The target is a HicB-like antitoxin domain-containing protein from the Terrabacteria group, and the sequence shown may be a single domain of it.

Target sequence: MQKITSNLPLSYYMELKYQIILIPDPSGGYVATIEELPGCLSQGDSIEEALDNIAEAKELWLECTYENKQEIELPRTSGNFERYIIRYI

The binder is a nanobody of 122 residues, with three variable loops, CDR1 to CDR3. Numbering runs sequentially along each chain and follows no antibody scheme.

Starting nanobody: EVQLQASGGGFVQPGGSLRLSCAASGAISNLVVAGWFRQAPGKEREFVSAIRLTISGRHYYADSVKGRFTISRDNSKNTVYLQMNSLRAEDTATYYCAWNDNPGSLYQYAYWGQGTQVTVSS

Structure prediction before any mutation:
Amino acid sequence: MQKITSNLPLSYYMELKYQIILIPDPSGGYVATIEELPGCLSQGDSIEEALDNIAEAKELWLECTYENKQEIELPRTSGNFERYIIRYI
Amino acid sequence: EVQLQASGGGFVQPGGSLRLSCAASGAISNLVVAGWFRQAPGKEREFVSAIRLTISGRHYYADSVKGRFTISRDNSKNTVYLQMNSLRAEDTATYYCAWNDNPGSLYQYAYWGQGTQVTVSS
């Protein structure tokens, strides 16, 4: 039994609200990542740009993973909208 | 290894049209996005258009080319196209195709073609 594969449509996953982690770059921009989605990351010169870019990266990540029938981890945080935090290293 | 062959450039008058092609070969099974960039002499390379190689086929355009350029893909071939209509002198540049195999990123293109020259002049 494949408990980790889902019969849900791609649109279900596209609507999930994942927490976005922004990491300030010493050069003045941000790297954005989503911890539940390994390898899903982006960057931008501003918070707004990084958030826009990670949204596009998330869509591509989900499309590729869904088409390859691979597991998609659900958000670890609750909420009906996307949130972000800034994490300093 | 991935090899990209861009073609279709040329000389055209303002208001004219050209169609660029970019064929990918080699180890291409993991490619997920393809795009077009351009660089005029003395200027930085700039984004023109991109298309996802997934079933959705979502496509993107720089504001400067929206409504005039159309990106497309032949699903049976590993080729992307850029239909350029209503060309202007400022579209003059070397056009480069680029492909990426990173499913979690739209921002790093791993493979680049040699480029094809587009010249728009009276």

The site of interest on the target comprises a helical stretch from N53 to E67, the strand residues L41, S42 and Q43, and G39 in a loop. All structures and binding outcomes here are computed predictions, not measurements.

Each trial makes substitutions in the nanobody and is compared with the parent, the best design up to that point. The starting nanobody has no reliably predicted binding position.

Problem 1. What is the effect of S to N at position 56, in CDR2?

Solution. The variant ranks worse, and the starting design remains the parent. Asparagine is a somewhat larger polar residue than serine, but neither design can be placed reliably on the target, so no contact explains the difference.

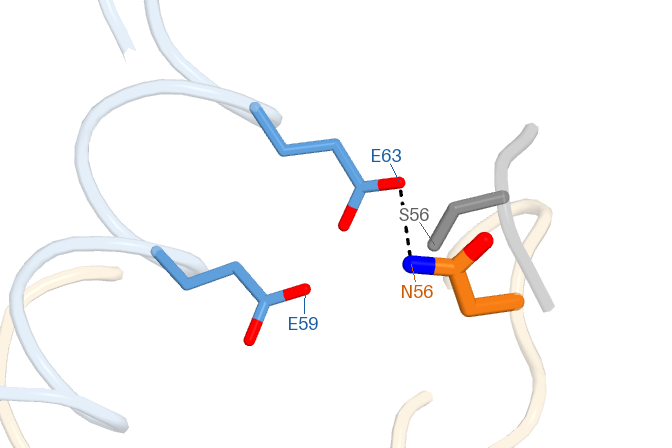
S to N at position 56 near target E59 and E63, with the old side chain in gray, the new one in orange and target residues in blue. Each close-up shows one of several predicted models, with close polar atoms joined by dashes; the description keeps to bonds found in a majority of the models.

Problem 2. How does the design fare with S to G at position 105 and Y to V at position 107, both in CDR3?

Solution. The pair is disfavored by the calculation and is dropped. Both substitutions shrink a side chain and remove a hydroxyl group. The placement remains uncertain, and neither can be singled out as the cause.

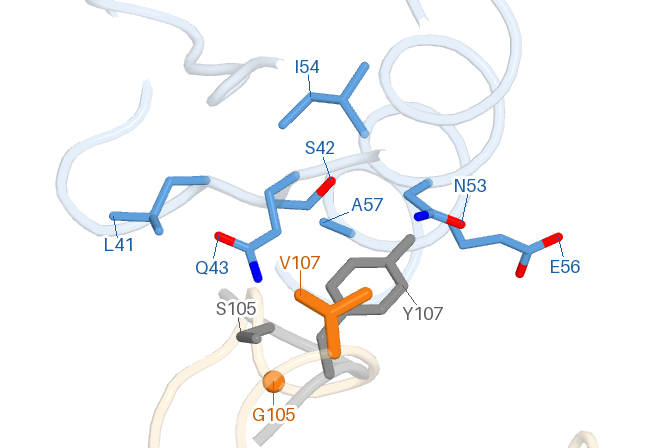
The substitutions at positions 105 and 107, with target L41, S42, Q43, N53 and E56.

Problem 3. What follows from G to D at position 104 and S to F at position 105, in CDR3?

Solution. Predicted binding is reduced, so the parent stays. The loop gains a negative charge and an aromatic ring, yet the nanobody still finds no definite position against which to judge them.

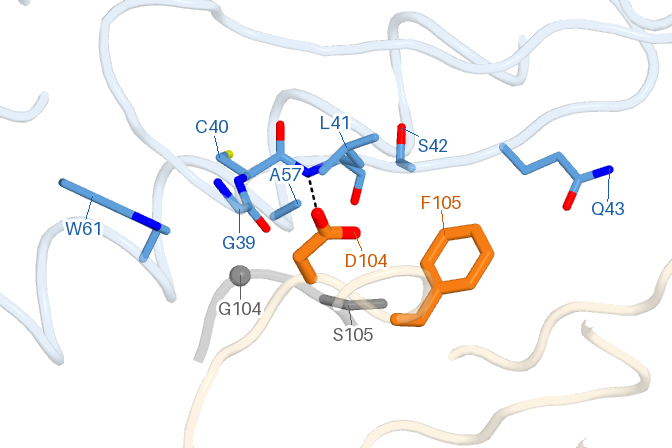
The substitutions at positions 104 and 105, with target L41, S42, Q43, A57 and W61.

Problem 4. What happens with I to L at position 55, in CDR2, and P to Y at position 103, in CDR3?

Solution. The pair is predicted to improve binding, and this variant becomes the parent. The nanobody now takes a well-defined position. Its L55 rests against target E67 and hydrogen-bonds to it through the backbone, while its Y103 lies on target L60, W61 and C64. A broad aromatic ring suits that hydrophobic patch and plausibly anchors the loop, though the trial cannot divide the credit between the substitutions.

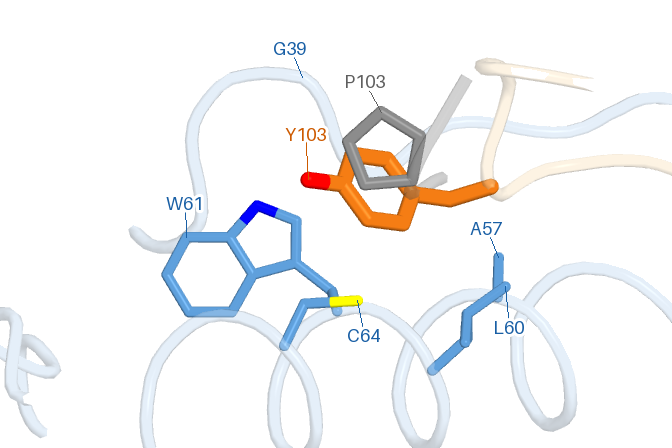
P to Y at position 103 with target L60, W61 and C64, the old binder being laid onto the new pose.

Problem 5. What is the result of R to P at position 58, in CDR2, with Y to H at position 103?

Solution. The variant ranks far worse and is discarded. In the parent, binder R58 forms salt bridges with target E56 and E59, and binder Y103 covers the hydrophobic patch. Proline removes the charge and constrains the backbone, while histidine offers a smaller, more polar ring. Either could explain why the complex is no longer predicted with confidence.

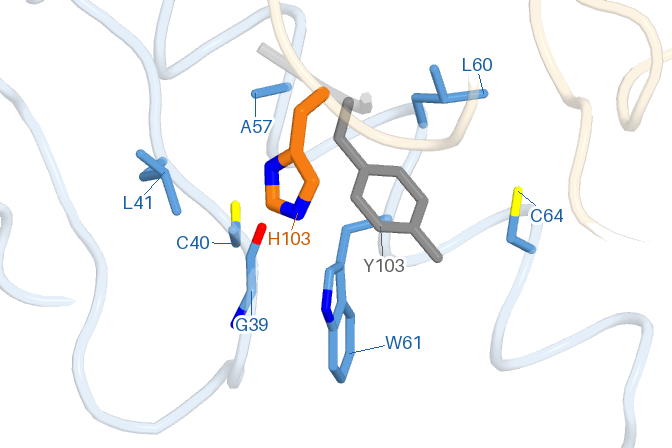
Y to H at position 103 with target L60, W61 and C64, the variant being laid onto the parent's pose.

Problem 6. What does S to F at position 105 do on its own?

Solution. It is predicted to stabilize the complex and is carried forward. The serine made no lasting contact, whereas the phenylalanine lies against target E56, probably using the nonpolar stem of the glutamate. Binder Y103 also gains contact with target G39. This substitution was part of the unsuccessful pair in trial 3, so its value may depend on its neighbors or on an already established position.

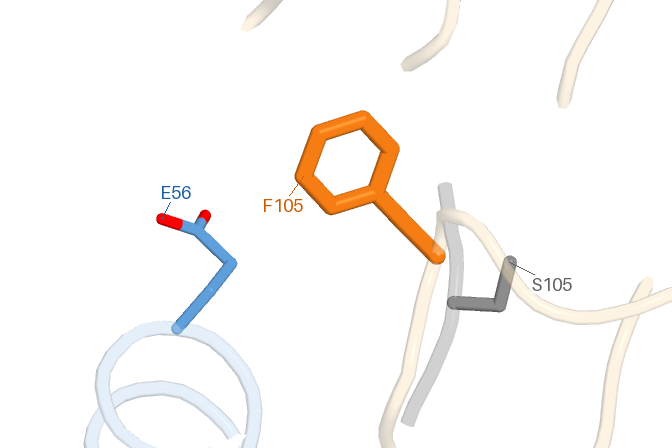
S to F at position 105, with target E56.

Problem 7. How do R to S at position 52, in CDR2, and Y to F at position 103 affect the design?

Solution. Predicted binding is greatly reduced, and the parent is kept. Binder R52 had paired its charge with target E56, E59 and E63 and lain against L60 and E63. Serine has neither that charge nor that reach, and phenylalanine lacks the hydroxyl of tyrosine. The nanobody loses its defined position, but this pair cannot show whether the hydroxyl matters.

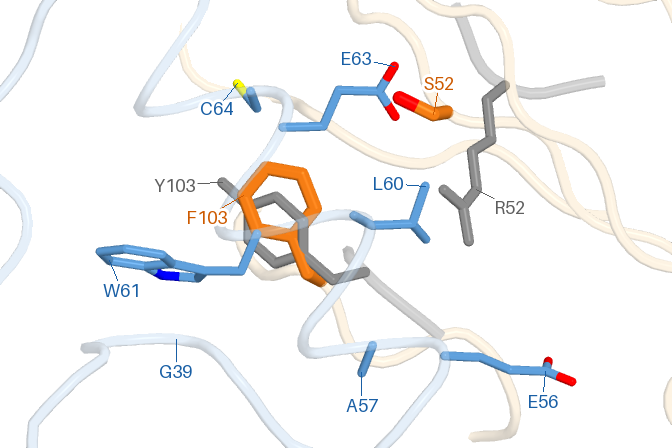
The substitutions at positions 52 and 103, with target E56, L60, W61, E63 and C64.

Problem 8. What comes of R to F at position 52?

Solution. Predicted binding is essentially unchanged, and the parent stays. The arginine's salt bridges are gone, and the nanobody sits differently, with its F52 against target L41, S42 and Q43. A similar rank here reflects another arrangement, so it does not show that phenylalanine can do the arginine's job.

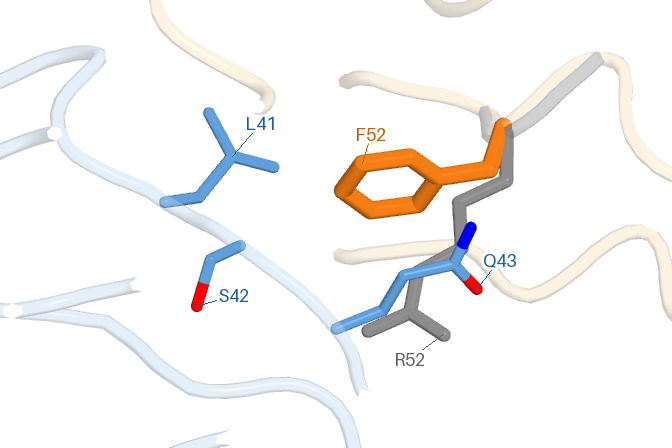
R to F at position 52 with target L41, S42 and Q43, the old binder being laid onto the new pose.

Problem 9. What is the effect of R to K at position 58 together with Y to N at position 107?

Solution. The variant ranks better and becomes the parent. Lysine preserves the salt bridges to target E56 and E59. At binder position 107, tyrosine only leaned on target Q43, whereas asparagine hydrogen-bonds to target S42 and the backbone of L41. A small amide is well suited to the polar groups of a strand, which makes it the likelier contributor, although it is not tested alone.

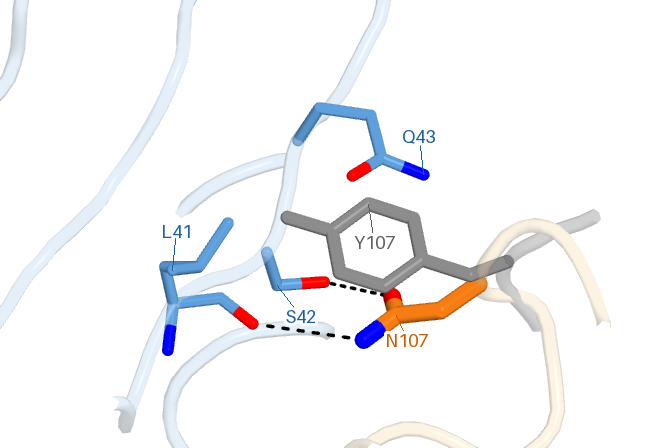
Y to N at position 107, with target L41, S42 and Q43.

Problem 10. How does the design respond to N to T at position 100, in CDR3?

Solution. The substitution is favored by the calculation and joins the parent. Neither residue touches the target consistently. Elsewhere, binder Y103 loses contact with target G39 and A57, and binder N107 loses its hydrogen bond to the target L41 backbone. The contacts do not explain the gain, which might come from an effect on loop shape.

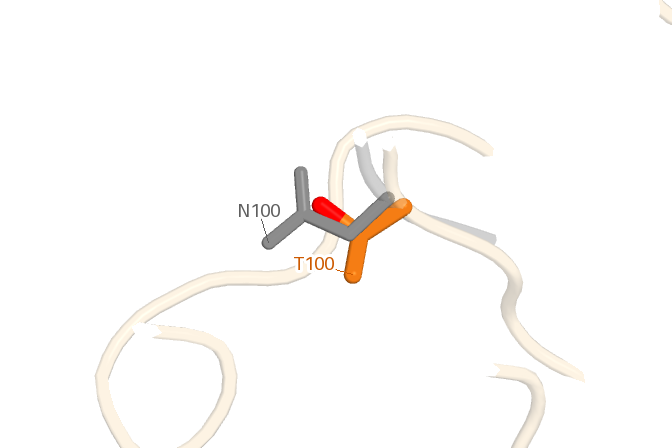
N to T at position 100, with no target residue close enough to be drawn.

Problem 11. What happens with Y to P at position 103 and N to L at position 107?

Solution. The pair is predicted to impair binding and is not kept. Proline still meets target L60 and W61 but no longer reaches C64. Leucine cannot reproduce the asparagine's hydrogen bond to target S42, and it loses the contact with Q43 too. Both losses may contribute.

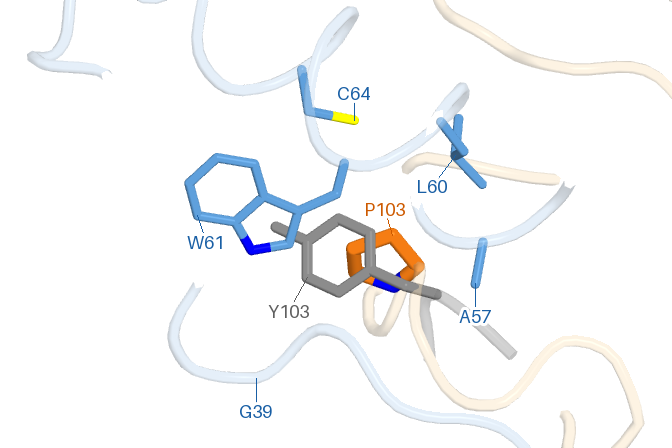
Y to P at position 103, with target L60, W61 and C64.

Problem 12. What does S to K at position 56 do?

Solution. It is predicted to destabilize the complex severely, so serine stays. Binder S56 hydrogen-bonds to target E63, and with lysine the nanobody has no dependable placement. Although a positive charge might seem to suit a glutamate, this spot probably needs a short side chain. The poorer result for asparagine in trial 1 is consistent with that.

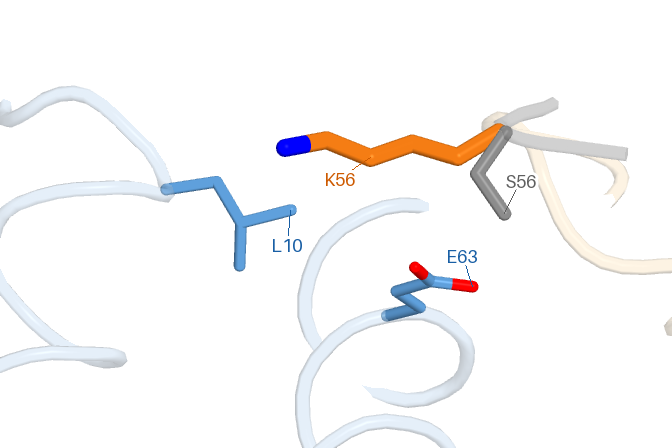
S to K at position 56 with target L10 and E63, the variant being laid onto the parent's pose.

Problem 13. What is the outcome of K to E at position 58?

Solution. The variant ranks far worse and is set aside. Binder K58 formed salt bridges with target E56 and E59, and glutamate would bring a negative charge to those same acids. Lost attraction and added repulsion are the likely reasons that no convincing complex is predicted.

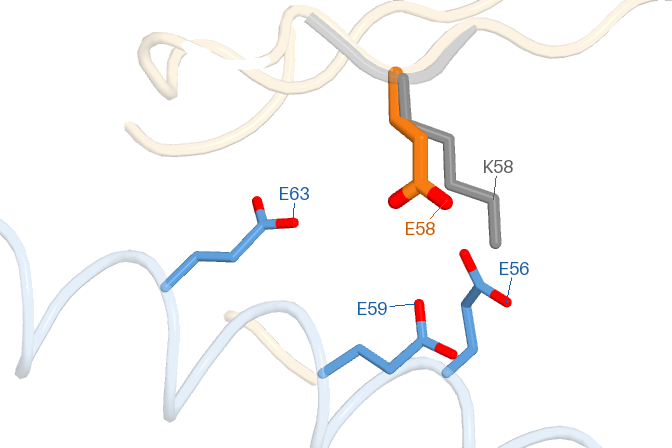
K to E at position 58 with target E56, E59 and E63, the variant being laid onto the parent's pose.

Problem 14. How does the design fare with V to W at position 33, in CDR1, and T to V at position 54, in CDR2?

Solution. The calculation strongly disfavors the pair, and the parent stands. Binder V33 touched target L60, while binder T54 hydrogen-bonded to target E63 and fitted against E63, C64 and E67. Tryptophan may be too bulky for its place, and valine keeps the shape of threonine without the hydroxyl. Either could account for the placement becoming uncertain.

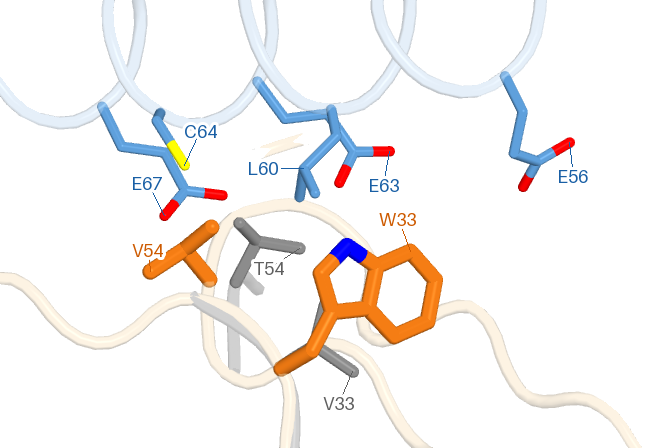
The substitutions at positions 33 and 54 with target L60, E63, C64 and E67, the variant being laid onto the parent's pose.

Problem 15. What follows from R to I at position 52 and K to Y at position 58?

Solution. Predicted binding is reduced, and neither substitution is kept. Both positive charges that paired with the target's glutamates are removed, and the nanobody moves. Its I52 only grazes target V31, L41 and Q43, while its Y58 settles on target I23, V31 and I89. These contacts apparently do not make up for the original interface.

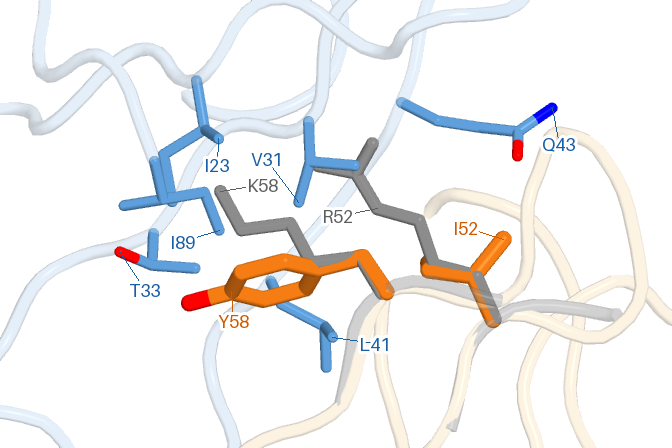
The substitutions at positions 52 and 58 with target I23, V31, L41, Q43 and I89, the old binder being laid onto the new pose.

Problem 16. What is the result of T to I at position 54 with Y to S at position 103?

Solution. The variant ranks far worse, leaving the parent in place. Isoleucine cannot make the threonine's hydrogen bond to target E63, and serine is too small to cover target L60, W61 and C64. The nanobody can no longer be positioned reliably, and the share of each substitution is unknown.

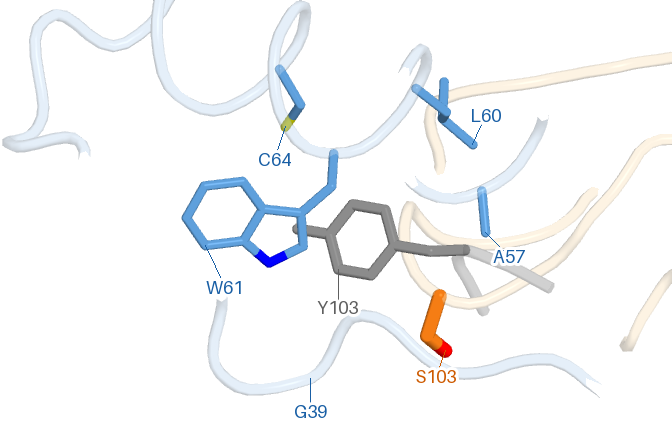
Y to S at position 103, with target L60, W61 and C64.

Problem 17. What happens with V to A at position 33, G to D at position 104 and L to I at position 106, in CDR3?

Solution. Together they are predicted to improve binding, and all are carried forward. Glycine only brushed target L41, S42 and A57, but aspartate sits against L41 and S42 and hydrogen-bonds to S42. Isoleucine keeps the leucine's contact with target E56 and adds N53, while alanine largely withdraws from target L60. The closer fit of CDR3 is a plausible cause, but no substitution is isolated. Aspartate at 104 was also in the unsuccessful pair of trial 3, another sign that context matters.

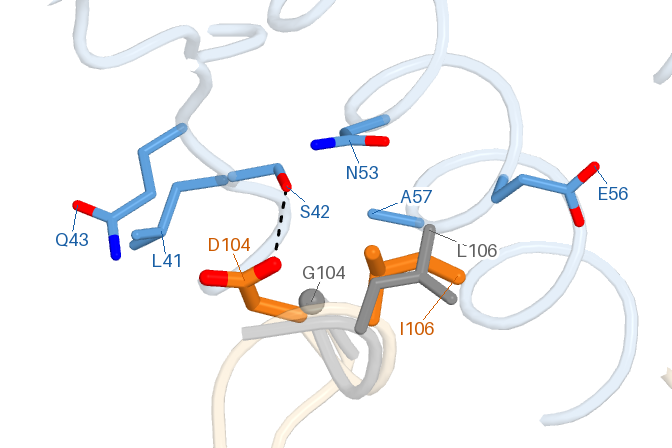
The substitutions at positions 104 and 106, with target L41, S42, N53 and E56.

Problem 18. What is the effect of K to R at position 58?

Solution. The variant ranks about the same, and lysine is retained. Arginine makes the same salt bridges with target E56 and E59, so the charge seems to matter more than the group that carries it. This also supports the inference that asparagine at 107 supplied the gain in trial 9.

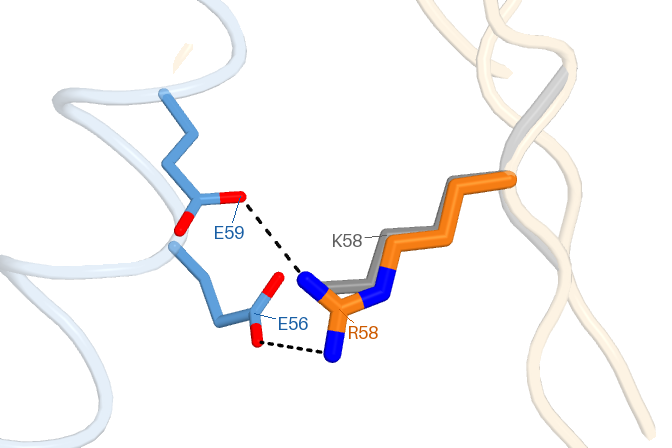
K to R at position 58, with target E56 and E59.

Problem 19. What does F to N at position 105 do?

Solution. It is predicted to impair binding greatly and is rejected. In this parent, binder F105 lies across target E56 and L60. With the smaller, polar asparagine, the nanobody's position becomes uncertain. Together with trial 6, this suggests that the spot rewards a large nonpolar surface.

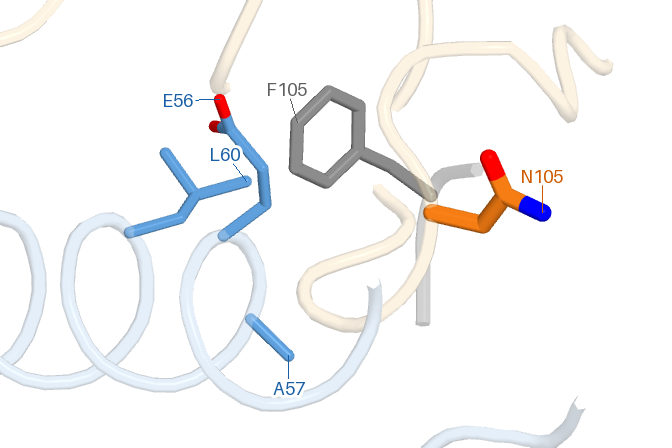
F to N at position 105, with target E56, A57 and L60.

The best design overall is the one from trial 17, which combines the substitutions of trials 4, 6, 9, 10 and 17. It ranks far better than the start, and its interface is predicted with confidence.

Final nanobody: EVQLQASGGGFVQPGGSLRLSCAASGAISNLVAAGWFRQAPGKEREFVSAIRLTLSGKHYYADSVKGRFTISRDNSKNTVYLQMNSLRAEDTATYYCAWTDNYDFINQYAYWGQGTQVTVSS

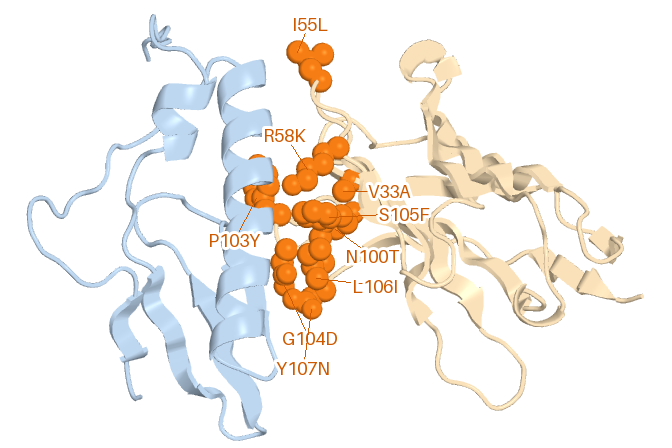
The whole final complex, with the target in pale blue, the binder in pale orange and the side chains that differ from the start as orange spheres.

The predictions favor a binder that answers the target's acidic helix face with positive charges and short hydrogen-bonding side chains. Binder R52 pairs with target E56, E59 and E63, and either lysine or arginine at binder position 58 pairs with E56 and E59. Binder T54 and S56 hydrogen-bond to target E63, the backbone of binder L55 to target E67, and the binder's framework Y60 to target E56.

They also favor nonpolar cover for the neighboring hydrophobic patch. Binder Y103 lies on target L60, W61 and C64, binder F105 on E56 and L60, binder V32 on L60 and C64, and binder I106 on N53 and E56. Along the target strand, small polar side chains appear to suit best, with binder D104 and N107 hydrogen-bonding to S42, and N107 to the Q43 backbone as well. Threonine at binder position 100 is preferred to asparagine without a steady contact.

The clearest things to avoid in the binder, each disfavored by the calculation on its own, are glutamate at 58, a longer side chain at 56 and a small polar residue at 105. Replacing Y103, removing the hydroxyl at 54 and adding bulk at 33 also fare badly, though only alongside other substitutions. Hydrophobic replacements at 52 come with a different binding position and no predicted gain.